Designing a minibinder against the mitomycin resistance protein McrB

A tryptophan, the second of an adjacent pair on one helix, was the landmark of this site on McrB from Streptomyces lavendulae. The binder set against it was a helical miniprotein of 91 residues. Every structure and effect described here came from prediction, and none was measured.

Target sequence: MTSSDGSDLTTLVNVGRSVARYFERIGITEIAQLRDRDPVELYERMSAAFGQRLDPCLLDTVMSAVDQAEGLPARPWWHYTPERKRLLAGEGHDRAGGTAGEGTA

Starting binder: MTKEEAVARLQAIQDKYEDKGIAAAKLAGENPNSGGMIALSKLMKKYADGMKKLLPPEVIKTIKEFVTEVAASGVELDDDMAEMFKKILND

Predicted starting complex, target first:
Amino acid sequence: MTSSDGSDLTTLVNVGRSVARYFERIGITEIAQLRDRDPVELYERMSAAFGQRLDPCLLDTVMSAVDQAEGLPARPWWHYTPERKRLLAGEGHDRAGGTAGEGTA
Amino acid sequence: MTKEEAVARLQAIQDKYEDKGIAAAKLAGENPNSGGMIALSKLMKKYADGMKKLLPPEVIKTIKEFVTEVAASGVELDDDMAEMFKKILND
């Protein structure tokens, strides 16, 4: 049985090498590290690491990855889209306060 | 087909299309940094929303091939995804 000890994040459904890079940026390299994690918190850490709000669709894949690490059945990423939209519905996608708050460096 | 078998087929399709999705994003001027699957999802939405004239022919080809394979995999599609697939395949 080669479950979580395989430890390569790309063995998770919906997680390719590009998504795995986001996990690695915040220090997650093994499936076991996803257990009990809040997917929104992970997404926010990824965004902070890159200094900008990342693509909201990435949260779908993070939600899927956490579920799989918890032992729930794998689902296509679009299974998570309605919940992701609810979680983010009150947020604007653009930063406010550009020229009004601070000039460019 | 079982849900597990369908999801295994989806995973294989995702692996097959990861690089193609990244390439499609680059051709279409989309950010590829979140990976090929996210890129394809966004391009599929553009296509279904009637913006296909903004998409290069190679991108449209990749979208239709991907959608065809996912539809054949047996995974469940929610109503929104099913409607999007219908628009792409019937166009």

In the starting model, that tryptophan, W78, lay among the binder's L10, V70, L77 and M81. On binder helix 1, V7 and Q11 rested against target V13, while Q14 and E18 hydrogen-bonded to target N14 and S18. Helix 2 put M37 and S41 against target W77, I38 against C57, L58 and T61, and K42 in a salt bridge with D55. Each mutant was made from, and compared with, the template, meaning the best design up to that point.

1. The first mutant was Q11T+Q14S, and its predicted hold on the target was looser. The model no longer placed the binder reliably. Threonine and serine are polar but shorter than glutamine, so they may have failed to reach target V13 and N14, where Q14 had bonded to both side chain and backbone.

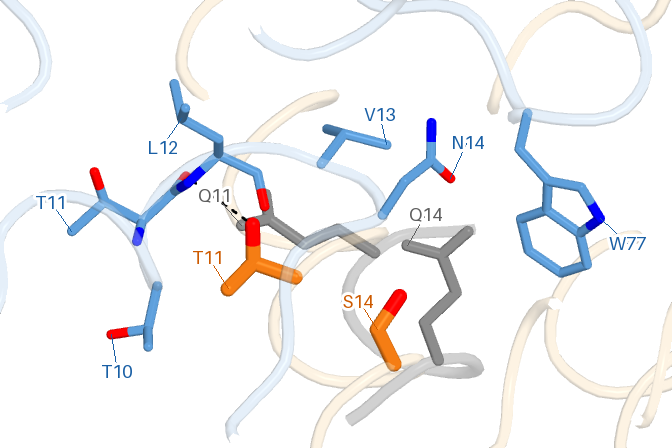
Q11T+Q14S, with old side chains in gray, new ones in orange, and target residues, including V13, N14 and W77, in blue. In every panel, a dashed line is a polar contact in that particular model; the discussion ignores those that don't recur across predictions.

2. Carrying M37V+I38D, the binder was predicted to attach about as firmly as before, though in a different pose. Position 37 left target W77 for N14 and G16, and the aspartate traded isoleucine's packing for contact with target V19 and a hydrogen bond to T61. The new contacts perhaps offset the old, and the starting design remained the template.

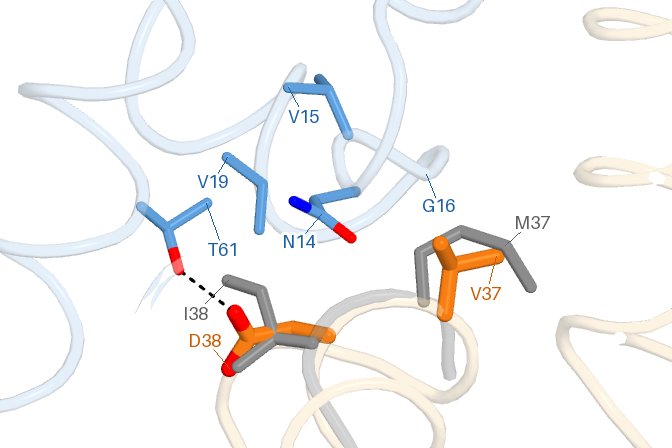
M37V+I38D near target N14, G16, V19 and T61, with the old binder laid onto the new pose.

3. With Q11K+N33Q+E76D+M84I in place, predicted binding rose sharply. Where Q11 had simply leaned on target V13, K11 lay along T11, L12 and V13 and hydrogen-bonded to the backbone of T10, L12 and V15. Lysine suits such a loop, with a long hydrocarbon stem for packing and an amine for backbone carbonyls. The main chain of D76 bonded to target W78, position 33 lost its backbone bond to Y22, and position 84 still had no lasting contact. K11 looked the likeliest contributor, although it was not tested alone. All four changes entered the template.

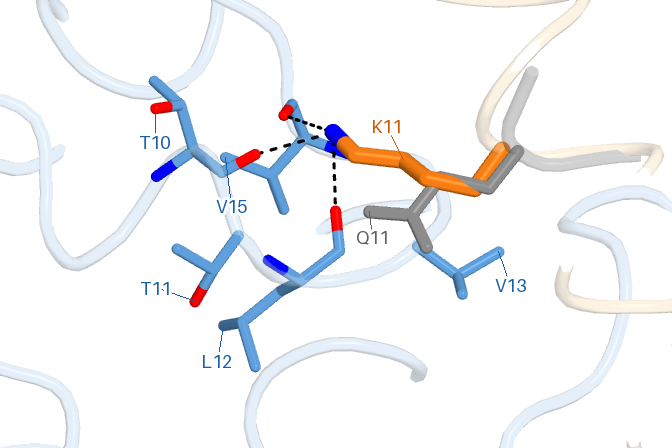
Q11K beside target T10, T11, L12, V13 and V15.

4. After L10W+E18K+D78I+M81I, the binder was expected to bind far more loosely, and its placement became uncertain. In the template, L10 had packed against target P76, E18 had bonded to S18, and both D78 and M81 had touched the target's W78. Reshaping so much of the surface around the proline and tryptophan may have spoiled the fit.

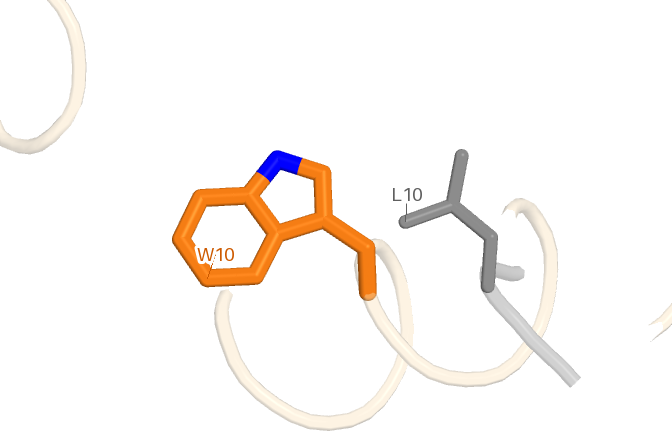
L10W, with the old binder laid onto the new pose and no target residue near enough to draw.

5. Compared with the template, K42N+L77Y produced much looser predicted binding. N42 hydrogen-bonded to target D55 but, being neutral, could not keep the salt bridge. Y77 met target W78 as leucine had. Helix 1 picked up some contacts, yet K11 lost its packing along target T11 to V13, so the cost may have been both local and distant.

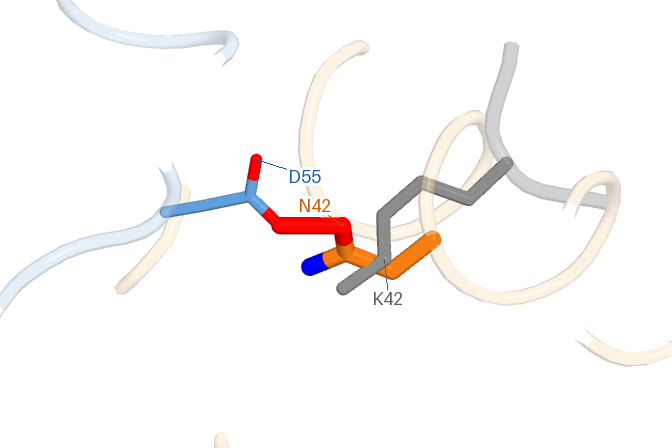
K42N with target D55.

6. The next changes were L10W+I38N, and the modelled hold was much looser. No dependable pose emerged. Tryptophan may have been too bulky for leucine's place against target P76, and asparagine too polar to reproduce isoleucine's packing against C57, L58 and T61. The two effects could not be separated.

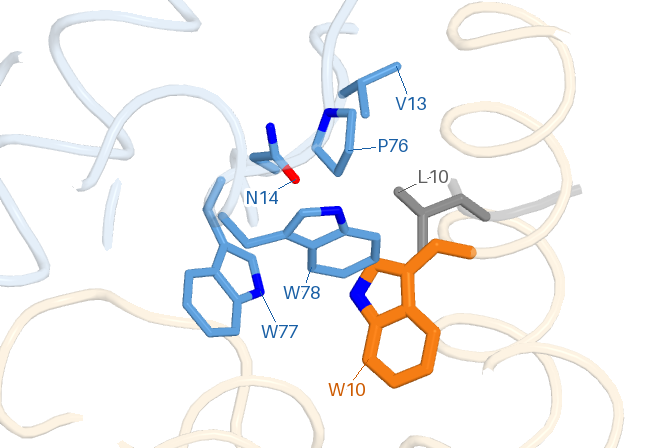
L10W among target V13, N14, P76, W77 and W78.

7. Carrying K11N+D76E, the binder was predicted to attach far less firmly, with no well-defined position on the target. D76 had bonded to target W78 through its main chain, which glutamate could also offer. Suspicion therefore fell on asparagine, which lacks the length and charge that K11 had brought to the target's T10 to V15 stretch.

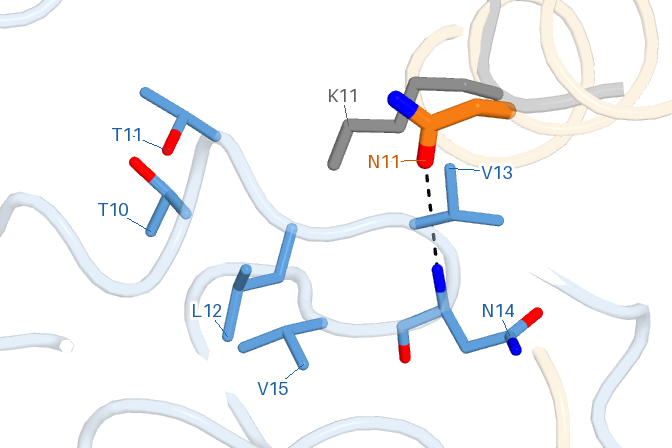
K11N alongside target residues T10 through V15.

8. With K11N+I84Y in place, computed binding fell steeply. N11 managed a hydrogen bond to target T10 and contact with T11, but no longer held L12, V13 or V15. Y84 reached target W78, which isoleucine had not, while the pose shifted, taking binder V7 off V13 and A74, and L10 off P76. This again suggested that asparagine was a poor substitute for the lysine.

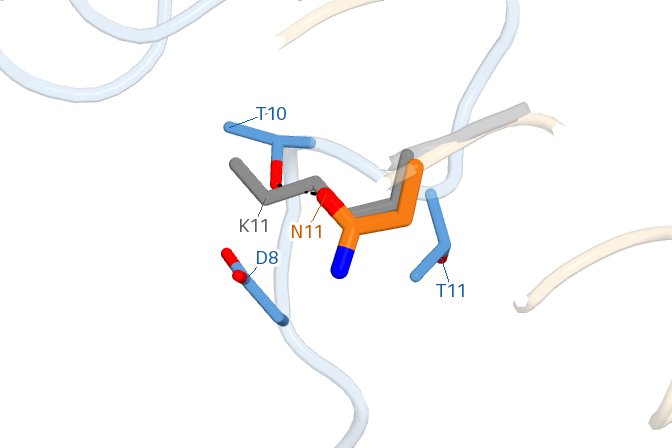
K11N near target D8, T10 and T11, with the old binder laid onto the new pose.

9. After K11H+M81G, the binder was expected to bind much more loosely, and the model could not settle on a pose. Histidine probably could not follow lysine's path along the target loop. Glycine removed a side chain that had lain against target W78, and may also have destabilized helix 4.

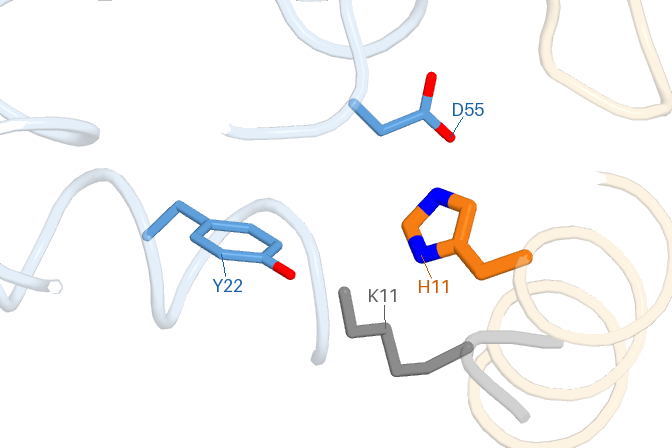
K11H near target Y22 and D55, with the old binder laid onto the new pose.

10. Against the template, V7M+Q14S gave looser predicted binding. M7 stretched across target A74, R75 and P76 but gave up valine's contact with V13. S14 lost glutamine's hydrogen bonds to target N14 and only grazed W77, and contacts along helix 2 were rearranged. Both mutants containing Q14S had fared worse, which suggested that glutamine's reach mattered.

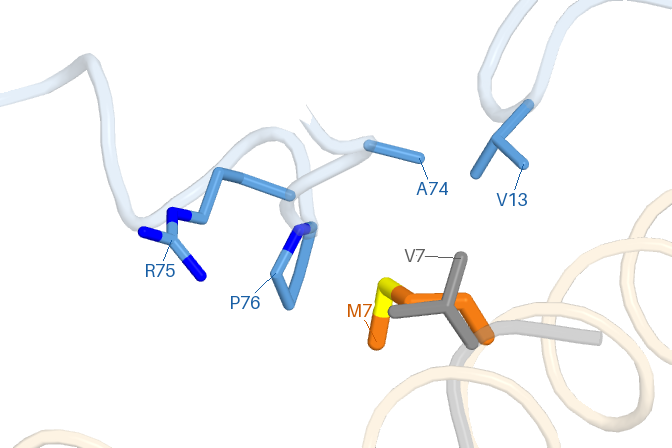
V7M with target V13, A74, R75 and P76.

11. The next mutant was V7A+S41R, and its predicted hold was tighter. Serine had touched only target W77. Arginine lay against C57, W77 and A105, formed a salt bridge with D60, and hydrogen-bonded to T81 and the A105 backbone. These gains apparently outweighed the nearby positive charge of target R84, alanine's fainter contact with V13 and A74, and the loss of binder contacts from E18 to S18 and from I38 to T61. Both changes were carried forward.

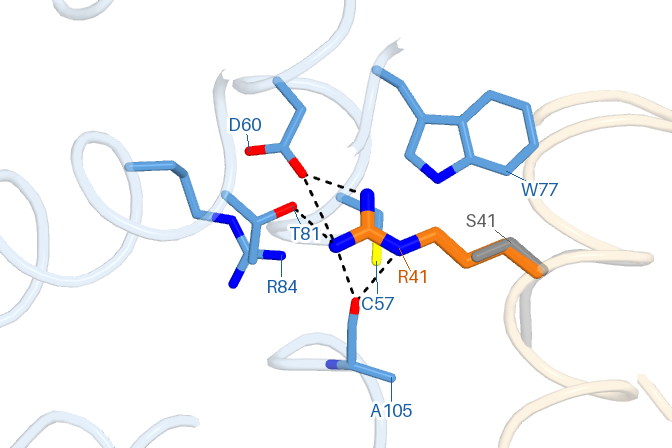
S41R among target C57, D60, W77, T81, R84 and A105.

12. Carrying A7Q+F66Y, the binder was predicted to attach less firmly. Q7 packed against target A74 and P76 and bonded to the A74 backbone, more than alanine had done, while position 66 had no persistent contact either way. Binder R41 lost its bond to target A105, but E18 and Q33 gained bonds to S18 and Y22. The contacts did not readily explain the decline.

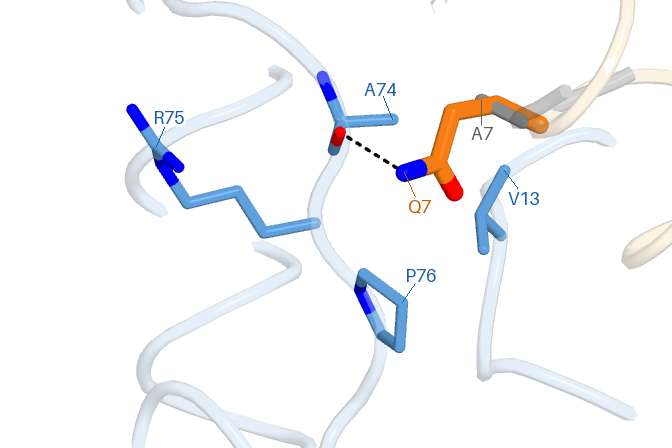
A7Q beside target V13, A74, R75 and P76.

13. With Q33V+G35R+R41H+L77V in place, predicted binding dropped sharply, and the pose became unreliable. Histidine, shorter and mostly neutral, was unlikely to preserve arginine's salt bridge to target D60, and valine offered less reach toward W78 than leucine. Binder Q33 and G35 had only skimmed the target around S18, though a bulky R35 could have interfered there.

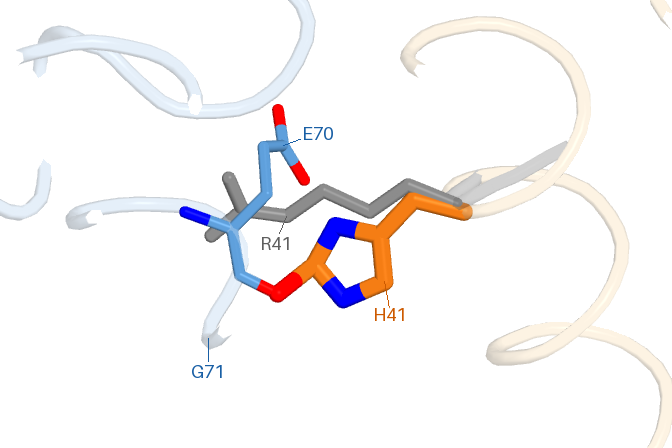
R41H near target E70 and G71, with the old binder laid onto the new pose.

14. After A7F+R41Y, much looser binding was expected. Y41 still covered target C57 and W77 but lost the links to D60, T81 and A105, suggesting that packing alone could not replace arginine. F7 settled against target A74 and R75, while binder V75 and D76 lost their contacts with W78, which may have added to the cost.

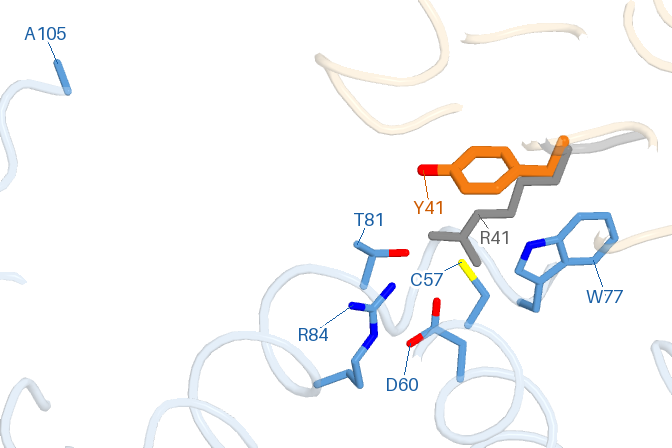
R41Y with target C57, D60, W77, T81, R84 and A105.

15. Relative to the template, S34A+D76E produced tighter predicted binding. A34 brushed target S18, V19 and Y22 much as serine had, without the faint contact to D55. E76, a return to the starting residue, kept the main-chain bond to target W78. Such similar contacts left the gain unexplained, but the result further implicated K11N in the seventh mutant. Both changes joined the template.

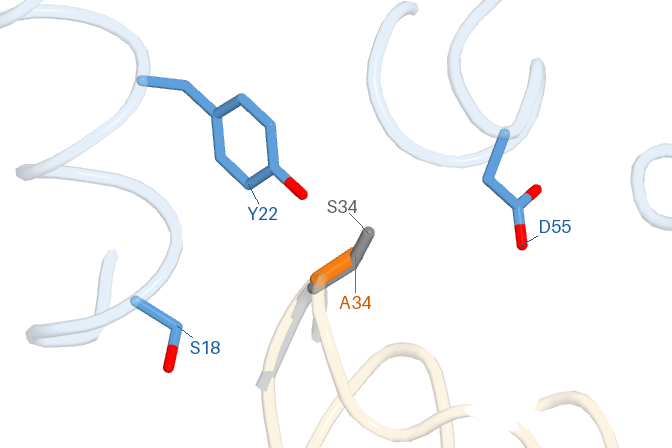
S34A near target S18, Y22 and D55.

16. The changes here were K3A+I22L+Q33N+R41A, and the computed hold was far looser. A41 still touched target W77 but lost C57, D60 and T81. Position 22 stayed in light contact with target S18, and position 33 kept the backbone bond to Y22 that it made in this template. Removing K3's charge from beside target R75 might have helped, but the missing arginine probably dominated.

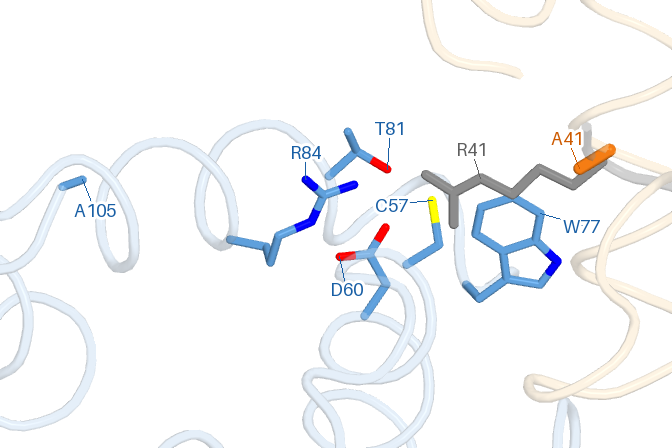
R41A among target C57, D60, W77, T81, R84 and A105.

17. Carrying K3P+K45E+K46M+K53D, the binder was expected to attach less firmly. K3 had sat near target R75 and K45 had grazed A105, but none of the new residues engaged the target consistently. The backbone bond from binder Q33 moved from target Y22 to R21. Contacts explained little, although a more negative net charge or a proline in helix 1 could have played a part.

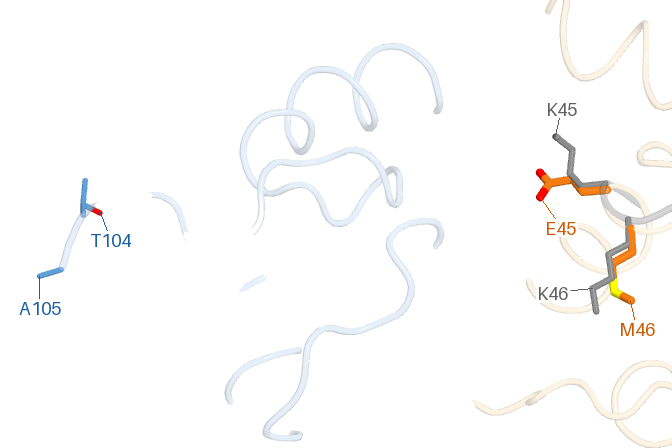
K45E+K46M with target T104 and A105.

18. With K3P+Y17K+Q33E+R41S in place, modelled binding fell a long way. E33 kept the backbone bond to target Y22 and added a bond to the D55 backbone, while P3 and K17 stayed off the interface. S41 retained only target W77, and binder I38 lost L58 as V75 and E76 lost W78. Once more, the loss of arginine's bonds to D60 and T81 was a plausible cause.

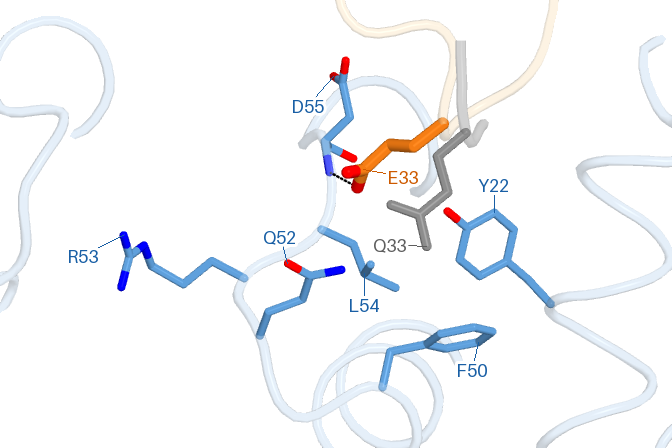
Q33E beside target Y22, F50 and Q52 through D55.

The best design was the fifteenth mutant, which differed from the start by V7A+Q11K+N33Q+S34A+S41R+M84I. Its interface was modelled with confidence, and it was predicted to bind far more tightly than the starting binder.

Final binder: MTKEEAAARLKAIQDKYEDKGIAAAKLAGENPQAGGMIALRKLMKKYADGMKKLLPPEVIKTIKEFVTEVAASGVELDDDMAEIFKKILND

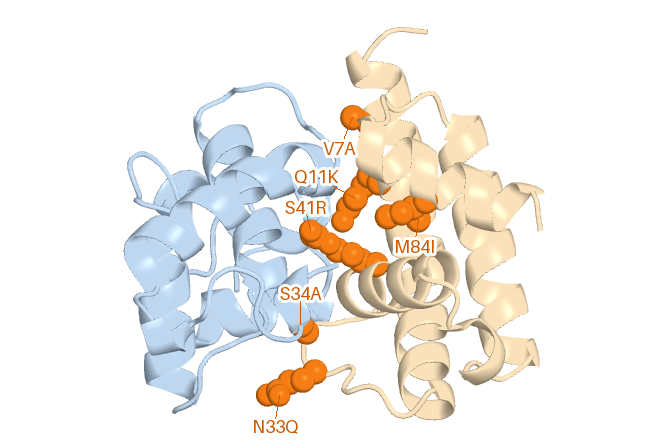
The whole final complex, with the target in pale blue, the binder in pale orange, and side chains that differ from the start as orange spheres.

Above all, the predictions favored two long, basic side chains on the binder: lysine at 11, to bond with the target backbone between T10 and V15, and arginine at 41, to lie against W77 and reach D60 and T81. Every mutant that gave up either fared far worse, although each carried other changes too. The favored interface also had glutamine at 14 for target N14, lysine at 42 for D55, and leucine at 10 against P76. Binder V75, L77 and M81 formed a hydrophobic seat for target W78, with F66 against W77 and I38 against C57 and L58, though aspartate at 38 was tolerated in another pose. Binder positions 33 and 76 bonded through their main chains, so their side chains seemed less critical. The predictions argued against shortening or neutralizing the long polar residues, putting bulkier ones at 7 or 10, and disturbing the seat around W78.